# Designing a nanobody against an Anaerolineae monooxygenase

The target was an antibiotic biosynthesis monooxygenase from an Anaerolineae bacterium.

Target sequence, possibly a single domain: MIVIHVVVSIKPEYQAEFVSQEQKFMAAAQQMAGCRSFSLYKDVHQENTFAIYETWETSADFENYQQSDLFSQYRQSIGPMLMGEPTSNYYNAAPLTN

Starting nanobody, numbered sequentially like the target: QVQLVESGGALVQPGGSLRLSCAASGFTGSILAVRWYRQAPGKEREWVAGMNIIFGKTSYEDSVKGRFTISRDDARNTVYLQMNSLKPEDTAVYYCNVQSWFDYWGQGTQVTVSS

Here is the predicted structure of the unmutated complex.
Amino acid sequence: MIVIHVVVSIKPEYQAEFVSQEQKFMAAAQQMAGCRSFSLYKDVHQENTFAIYETWETSADFENYQQSDLFSQYRQSIGPMLMGEPTSNYYNAAPLTN
Amino acid sequence: QVQLVESGGALVQPGGSLRLSCAASGFTGSILAVRWYRQAPGKEREWVAGMNIIFGKTSYEDSVKGRFTISRDDARNTVYLQMNSLKPEDTAVYYCNVQSWFDYWGQGTQVTVSS
């Protein structure tokens, strides 16, 4: 299982628009083959900071998502809202519990 | 600030070899892919080779497959393009591209293949 943890900083004037667009994007991404979960979190201590957690069944499923038009369009849409380069961490993991 | 600096472009004879380098600095995030593009005079910039960093998977444009090899040296934070069996059609400015969330481009290095 592939786990992705992304930390993003969003310009103050785009906070609400980012959340709205992210919710639409997450709904579409969850329809892609092998997407197990896709969630958005807010950092309660850092006013401009969000975390995105994704889990994908296989590395091939995640690679197909990375190369999709959906992801490309998302990057273009969200890009102007970012305060800087997002931090992405990638893991090959298995659940310890069900 | 991310900076990419290409080097290694030269004038070579047909059948010759060159190794291009792309030195990268200022990275603060995870890199997803590295690529080489080229632009011949009067033509659009075209993709030549790419590497998915997460999975290490390489790919090549058909006309360079078997002749060109993309590689990376993590210790030197450098991407390479080994070009063998060079042809006059390979004459172009070669650009390094690094993809994270944003796309970063170098300024290019000139390769000229002429007898």

All structures and binding outcomes here were computed, and none was measured.

## Candidate 1: positions 29 and 101

Mutating the binder's Gly29 to Met in CDR1 and Trp101 to Phe in CDR3 had a positive predicted effect. Glycine had only grazed the target's Glu85 and Pro86, whereas methionine rested against Glu85. Phenylalanine lost tryptophan's contact with target Phe71 but stayed among Tyr74, Arg75, Ile78, Leu82 and Pro86, keeping the backbone hydrogen bonds to Arg75 and Glu85. The smaller ring apparently sufficed for this largely nonpolar pocket, though either mutation could have supplied the gain. This candidate became the incumbent, the design to beat.

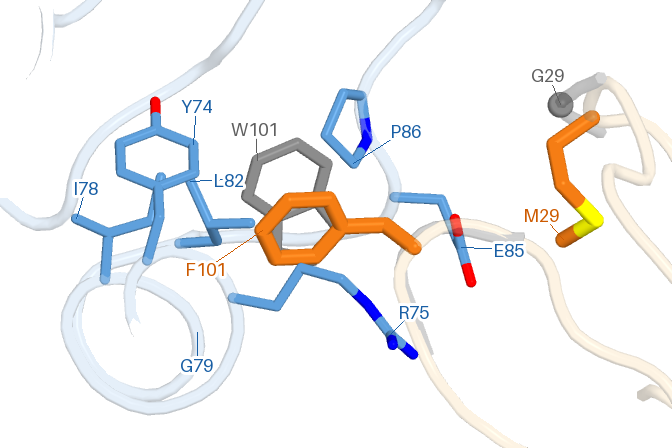
Trp101 to Phe and Gly29 to Met near target Tyr74, Arg75, Glu85 and Pro86, with old side chains gray, new ones orange and target residues blue. Dashes in these pictures mark polar contacts in a single prediction; only those that persist from model to model count as bonds in the text.

## Candidate 2: positions 52, 57 and 99

With Asn52 to Thr and Lys57 to Arg in CDR2, plus Gln99 to Met in CDR3, the nanobody was expected to be a stronger binder. Asparagine had hardly reached the target helix, while threonine hydrogen-bonded to its Glu63 and lay against Glu63 and Gln67. Arg57 touched Glu63 without lysine's salt bridge. Met99 kept glutamine's contact with target Arg75 and added Phe71, which binder Leu32 now met too. Better nonpolar contact and the new hydrogen bond plausibly outweighed the approach of binder Arg35 to the like-charged Arg75. All three mutations were carried forward.

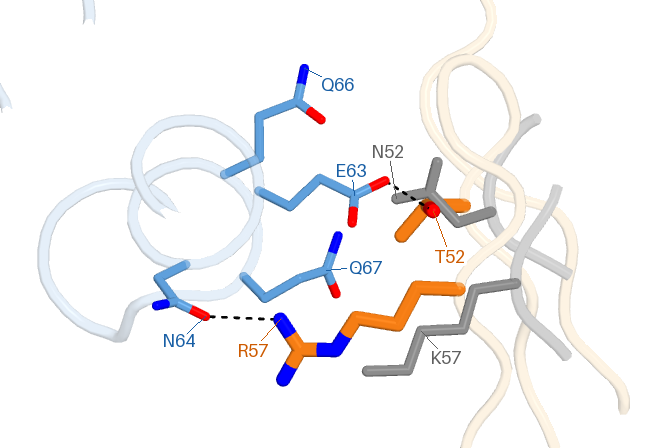
Asn52 to Thr and Lys57 to Arg beside target Glu63, Asn64, Gln66 and Gln67.

## Candidate 3: positions 57 and 101

The predicted effect of Arg57 to Leu with Phe101 to Thr was strongly negative. No reliable binding arrangement emerged, so there were no new contacts to interpret. Leucine removed a positive charge beside target Glu63, and threonine was probably too small to replace the ring among Tyr74, Ile78 and Leu82. The incumbent stayed.

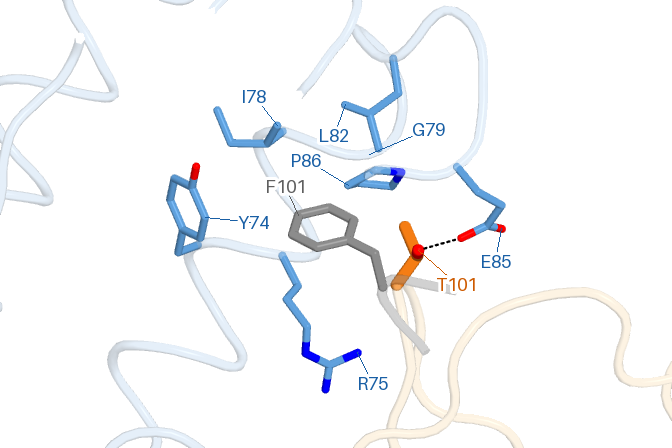
Phe101 to Thr amid target Tyr74, Arg75, Ile78, Leu82 and Pro86.

## Candidate 4: positions 57 and 101

Arg57 to Glu and Phe101 to Trp gave what was expected to be a much weaker binder, and were discarded. Again the complex could not be modelled with confidence. Tryptophan had occupied the pocket in the starting design, so suspicion fell mainly on Glu57, whose negative charge could repel target Glu63.

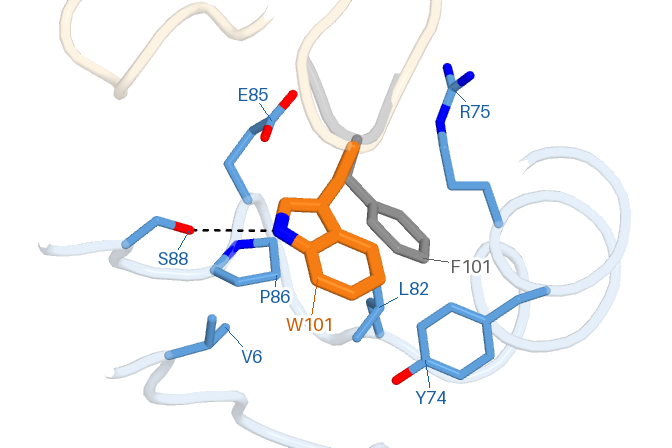
Phe101 to Trp with target Val6, Tyr74, Arg75, Pro86 and Ser88.

## Candidate 5: positions 99 and 102

Two CDR3 mutations, Met99 to Arg and Phe102 to Tyr, had a negative predicted effect. Arg99 gave up methionine's contact with target Phe71 and put a positive charge against Arg75, although binder Arg35 no longer sat close to that residue. Tyr102 lost target Leu82 but kept Gly79 and Glu85, adding a hydrogen bond to the Gly79 backbone. Exchanging nonpolar contact for repulsion at position 99 seemed the likelier cost. Neither mutation was kept.

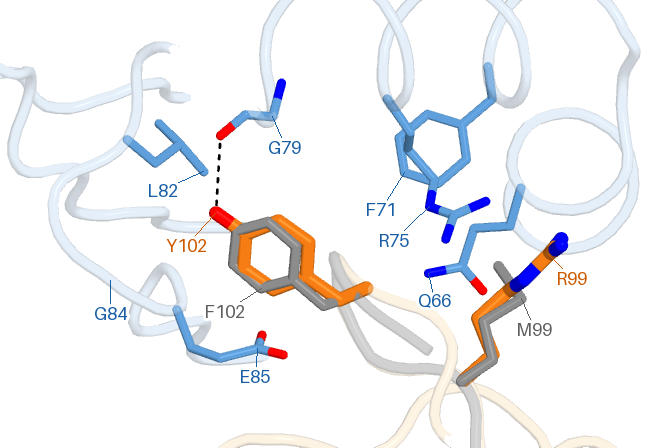
Phe102 to Tyr and Met99 to Arg near target Phe71, Arg75, Gly79 and Glu85.

## Candidate 6: positions 99, 101 and 104

Combining Met99 to Ala, Phe101 to Lys and Tyr104 to Arg in CDR3 left a far weaker predicted binder, with no trustworthy placement on the target. The mutations removed the methionine beside target Phe71, the ring in the pocket and the tyrosine hydrogen-bonded to Glu85. They also added positive charge to a loop facing Arg75. Any of these could have mattered, and the incumbent stood.

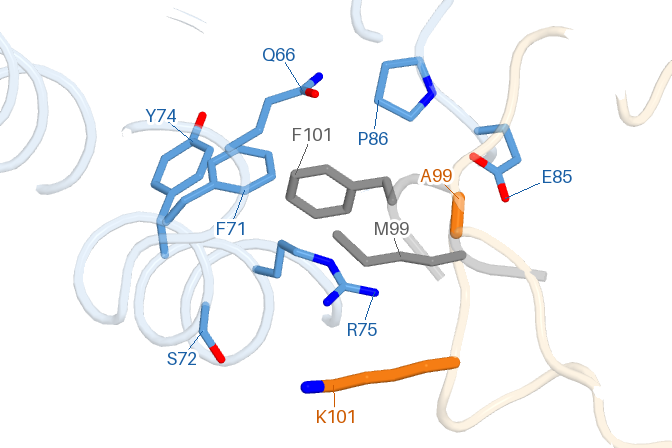
Phe101 to Lys and Met99 to Ala, laid onto the earlier design's pose, near target Phe71, Tyr74, Arg75 and Glu85.

## Candidate 7: positions 54 and 101

Ile54 to Leu in CDR2, paired with Phe101 to Trp, left predicted binding about the same. Leucine kept isoleucine's contact with target Tyr90 and added Phe62. Tryptophan reached target Val6 and hydrogen-bonded to Ser88, but let go of Arg75, Gly79 and Leu82. The pocket seemed able to take the larger ring, which supported the suspicion of Glu57 in candidate 4. The incumbent was retained.

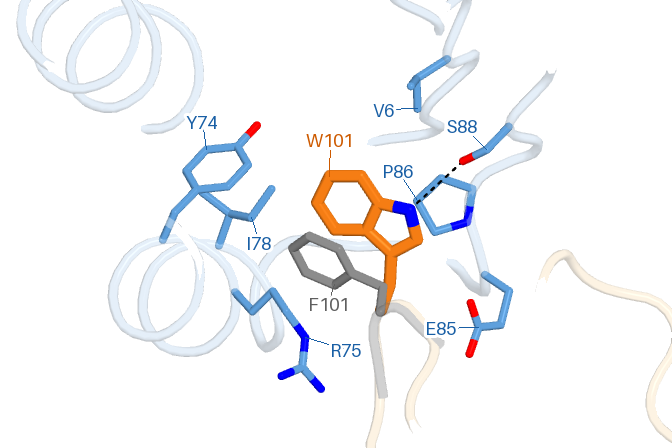
Phe101 to Trp among target Val6, Tyr74, Ile78, Pro86 and Ser88.

## Candidate 8: positions 55 and 56

The predicted effect was neutral for Phe55 to Trp with Gly56 to Ile, both in CDR2. Tryptophan covered the same target residues as phenylalanine (Ile2, Ser59, Phe62 and Glu63) but lacked the backbone hydrogen bond to Glu63. Ile56 found no lasting partner, much like the glycine before it, while binder Arg57 gained a hydrogen bond to target Ser59. Extra bulk appeared to offer little here, and neither mutation was adopted.

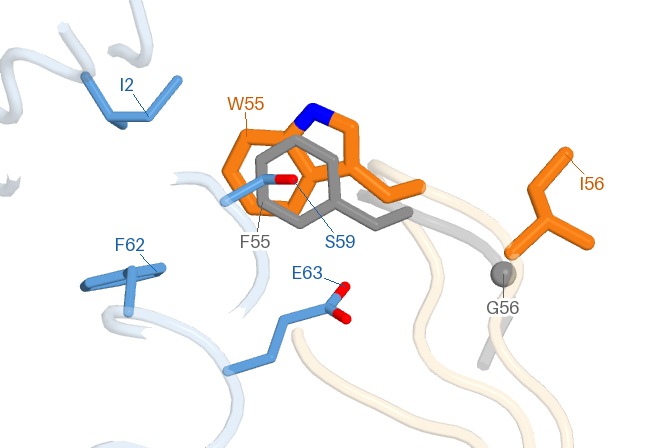
Phe55 to Trp and Gly56 to Ile beside target Ile2, Ser59, Phe62 and Glu63.

## Candidate 9: positions 54 and 55

Ile54 to Leu together with Phe55 to Leu was expected to make a much stronger binder. Position 54 left target Tyr90 for the helix bearing Ser59, Phe62 and Glu63. Position 55 gave up Ile2 and Phe62, gained Ala60 and stayed on Ser59 and Glu63. Both leucines hydrogen-bonded to Glu63 through their backbones. Further away, binder Leu32 and Phe102 gained backbone hydrogen bonds to target Gln67 and Glu85, respectively.

Leu54 had not made this move in candidate 7, so shrinking its neighbor may have opened the space beside Phe62. Leu55 was never tested alone, however. The pair passed into the new incumbent.

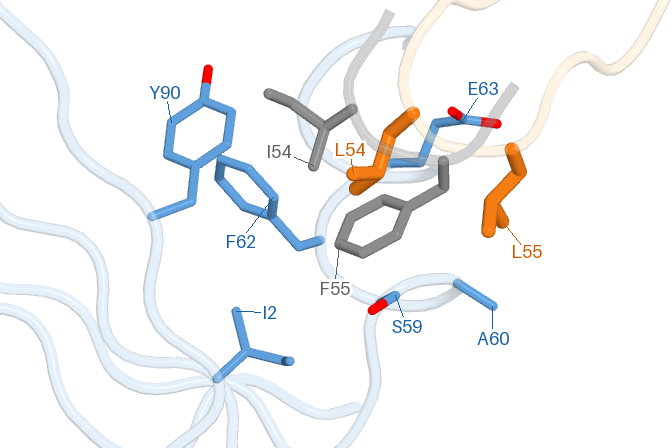
Phe55 to Leu and Ile54 to Leu with target Ser59, Ala60, Phe62, Glu63 and Tyr90.

## Candidate 10: positions 102 and 103

Predicted binding fell sharply with Phe102 to Val and Asp103 to Trp in CDR3. Phenylalanine had spanned target Gly79, Leu82, Gly84 and Glu85, whereas valine only brushed Glu85, probably being too short to cover that surface. Tryptophan lost aspartate's salt bridge to target Arg75 and scarcely reached it. Binder Met99 also parted from Arg75, and Leu32 lost its bond to target Gln67. The candidate was dropped.

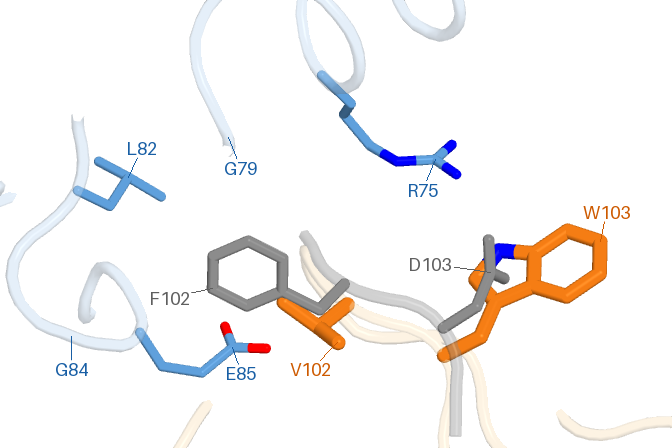
Phe102 to Val and Asp103 to Trp near target Arg75, Gly79, Leu82 and Glu85.

## Candidate 11: positions 55 and 101

For Leu55 to Arg with Phe101 to Tyr, the predicted effect was negative and large. Arginine kept leucine's contacts and added a salt bridge to target Glu63, but binder Leu54 lost its hold on that residue, as did Leu32 on Gln67. Tyr101 kept its backbone bonds but lost side-chain contact with target Tyr74, Arg75 and Leu82, perhaps because its hydroxyl fitted the pocket poorly. The added salt bridge evidently did not compensate, and the incumbent remained.

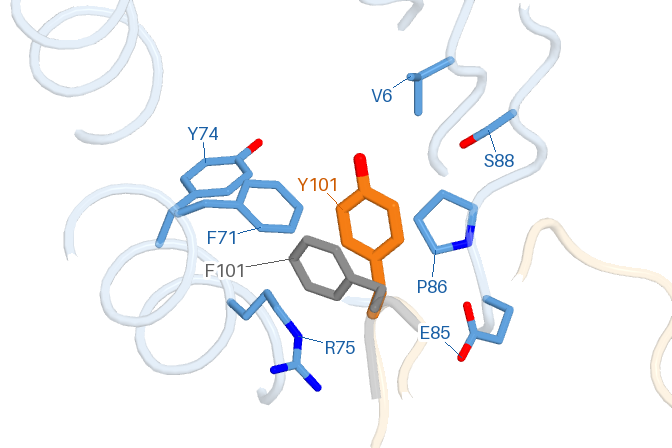
Phe101 to Tyr with target Phe71, Tyr74, Arg75 and Pro86.

## Candidate 12: positions 56 and 102

Gly56 to Asp and Phe102 to Tyr made no appreciable predicted difference. Asp56, like the glycine, had no firm target partner. Tyr102 gave up target Leu82, Gly84 and its backbone bond to Glu85, but formed hydrogen bonds to Arg75 and the Gly79 backbone. That apparently even trade pointed further toward Arg99 as the problem in candidate 5. The incumbent was unchanged.

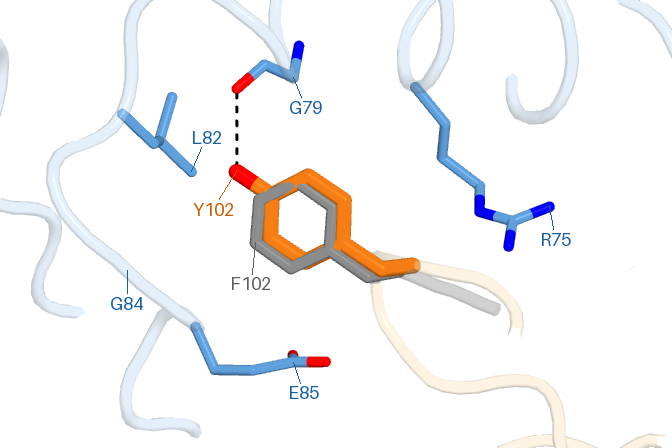
Phe102 to Tyr beside target Arg75, Gly79, Leu82, Gly84 and Glu85.

## Candidate 13: positions 100 and 103

With Ser100 to Thr and Asp103 to Gly in CDR3, the nanobody was expected to bind about as well as the incumbent, which stayed. Threonine, also a small hydroxyl-bearing residue, preserved serine's hydrogen bonds to target Arg75 and Glu85. Glycine lost the salt bridge to Arg75, and binder Phe102 slipped off target Gly79. The bridge therefore seemed dispensable, suggesting that candidate 10 had suffered more from Val102 or from the bulk of Trp103.

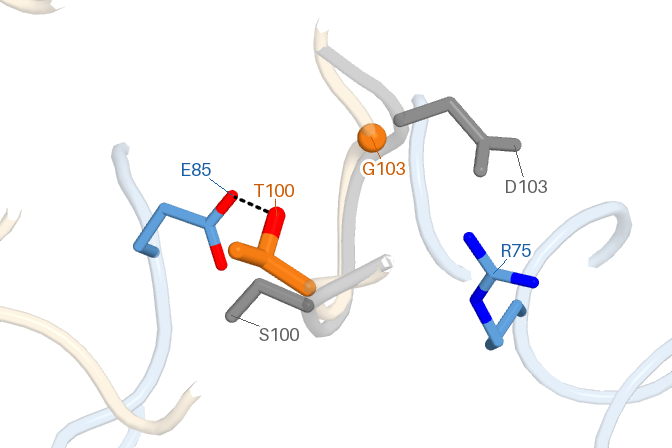
Ser100 to Thr and Asp103 to Gly beside target Arg75 and Glu85.

## Candidate 14: positions 52 and 54

Restoring two starting residues, Thr52 to Asn and Leu54 to Ile, produced a much weaker predicted binder. Asn52 hydrogen-bonded to target Gln66 and lost Glu63 and Gln67. Ile54 abandoned the helix for target Tyr90, which binder Leu32 also met while losing its bond to Gln67. Binder Leu55 lost target Ala60. The two leucines and Thr52 thus seemed to seat CDR2 jointly, with Leu55 insufficient by itself. Both reversions were rejected.

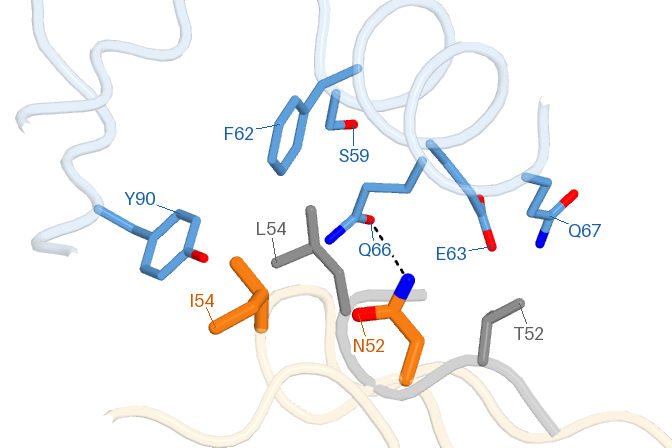
Leu54 to Ile and Thr52 to Asn among target Phe62, Glu63, Gln66, Gln67 and Tyr90.

## Candidate 15: positions 30, 53 and 102

A negative predicted effect followed from Ser30 to Arg in CDR1, Ile53 to Val in CDR2 and Phe102 to Val. Arg30 kept serine's hydrogen bond to the backbone of target Ser88 and leaned on Ser88 and Tyr90. Position 53 remained marginal to the interface. The clear loss was at Val102, which again failed to cover target Gly79, Leu82 and Gly84 and was the likeliest cause. None of the mutations was kept.

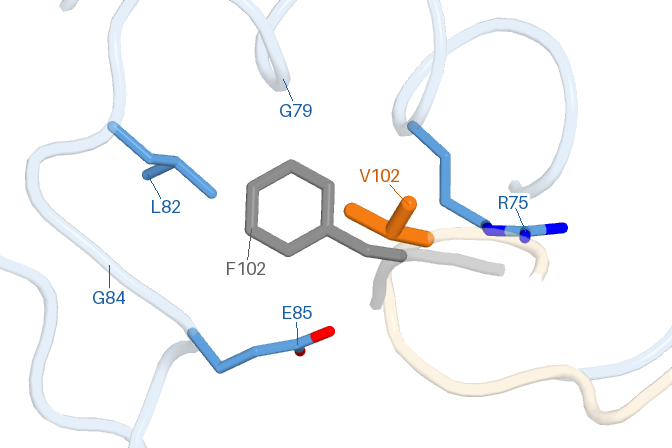
Phe102 to Val near target Arg75, Gly79, Leu82, Gly84 and Glu85.

## Candidate 16: positions 32, 56 and 57

The candidate carrying Leu32 to Ser in CDR1, Gly56 to Phe and Arg57 to Asn was expected to be a far weaker binder, and was set aside. Its position on the target was too uncertain to yield contacts. In the incumbent, Leu32 lay against target Gln66 and Phe71, while Arg57 by now formed a salt bridge with Glu63 and a hydrogen bond with Asn64. Shorter, neutral side chains probably could not replace these interactions, though Phe56 may also have contributed.

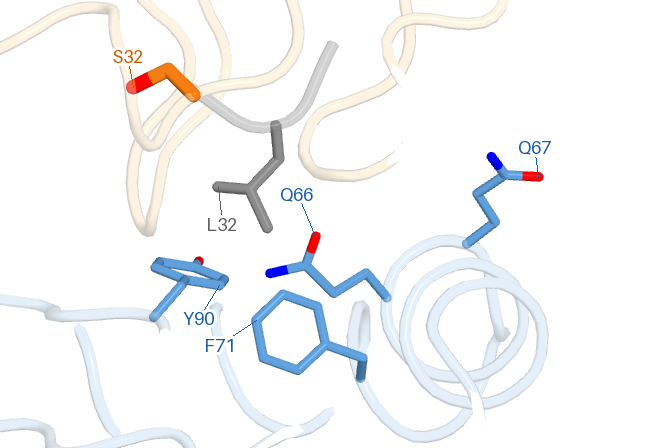
Leu32 to Ser near target Gln66, Gln67, Phe71 and Tyr90.

## Candidate 17: positions 57 and 101

Arg57 to His with Phe101 to Gln had a strongly negative predicted effect. Histidine, shorter and mostly uncharged, lost arginine's bonds to target Glu63 and Asn64. Glutamine kept the backbone bonds and added a hydrogen bond to the backbone of target Arg75, but lost Phe71, Tyr74 and Ile78. Binder Leu32 also released target Gln67. Both sites appeared to suffer, and the incumbent held.

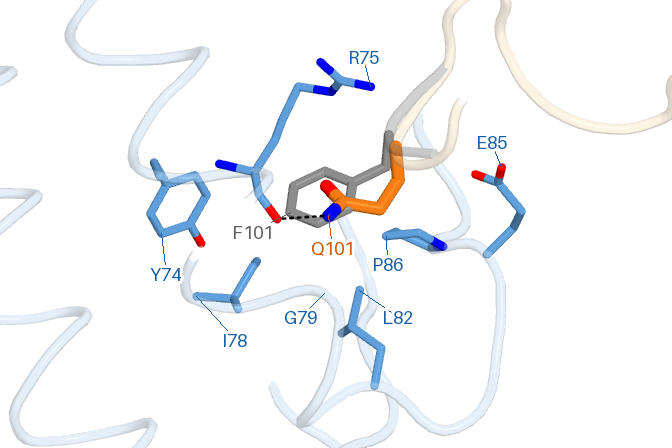
Phe101 to Gln amid target Tyr74, Arg75, Ile78, Leu82 and Pro86.

## The final design and what the target favors

Candidate 9 was the best overall, with a confidently modelled interface and much stronger predicted binding than the start. It carried Gly29 to Met, Asn52 to Thr, Ile54 to Leu, Phe55 to Leu, Lys57 to Arg, Gln99 to Met and Trp101 to Phe.

Final sequence: QVQLVESGGALVQPGGSLRLSCAASGFTMSILAVRWYRQAPGKEREWVAGMTILLGRTSYEDSVKGRFTISRDDARNTVYLQMNSLKPEDTAVYYCNVMSFFDYWGQGTQVTVSS

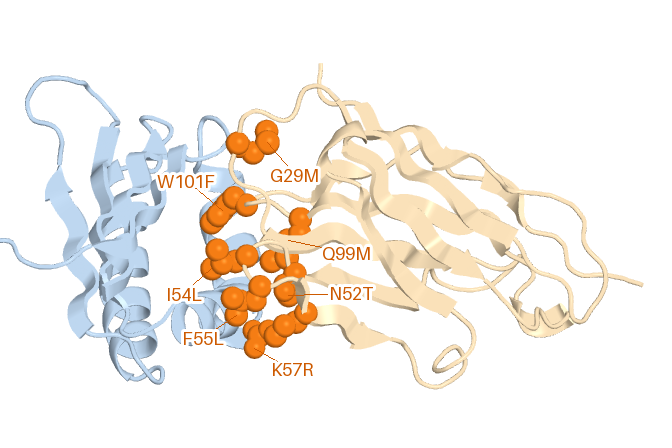
The whole final complex, with the target pale blue, the binder pale orange and side chains that differ from the start as orange spheres.

Because mutations always came in groups, each position's role remained an inference. In CDR2, the predictions favored Thr52, Leu54 and Leu55 together against the target helix around Glu63, with a long, positive side chain at binder position 57. Between the two main patches, they favored nonpolar Leu32 and Met99 against target Phe71. In CDR3, they favored phenylalanine at 101 for the pocket lined by target Tyr74, Ile78, Leu82 and Pro86, with tryptophan tolerated. They also favored an aromatic ring at binder position 102 and were content with serine or threonine at 100, hydrogen-bonded to target Glu85. Binder positions 56 and 103 seemed more forgiving.

The predictions argued against removing or reversing the binder's charge at 57, placing small or polar residues at 101, shortening 102 to valine, and setting arginine at 99 against target Arg75. Overall, they favored close nonpolar fit and backbone hydrogen bonds over added bulk or an extra salt bridge.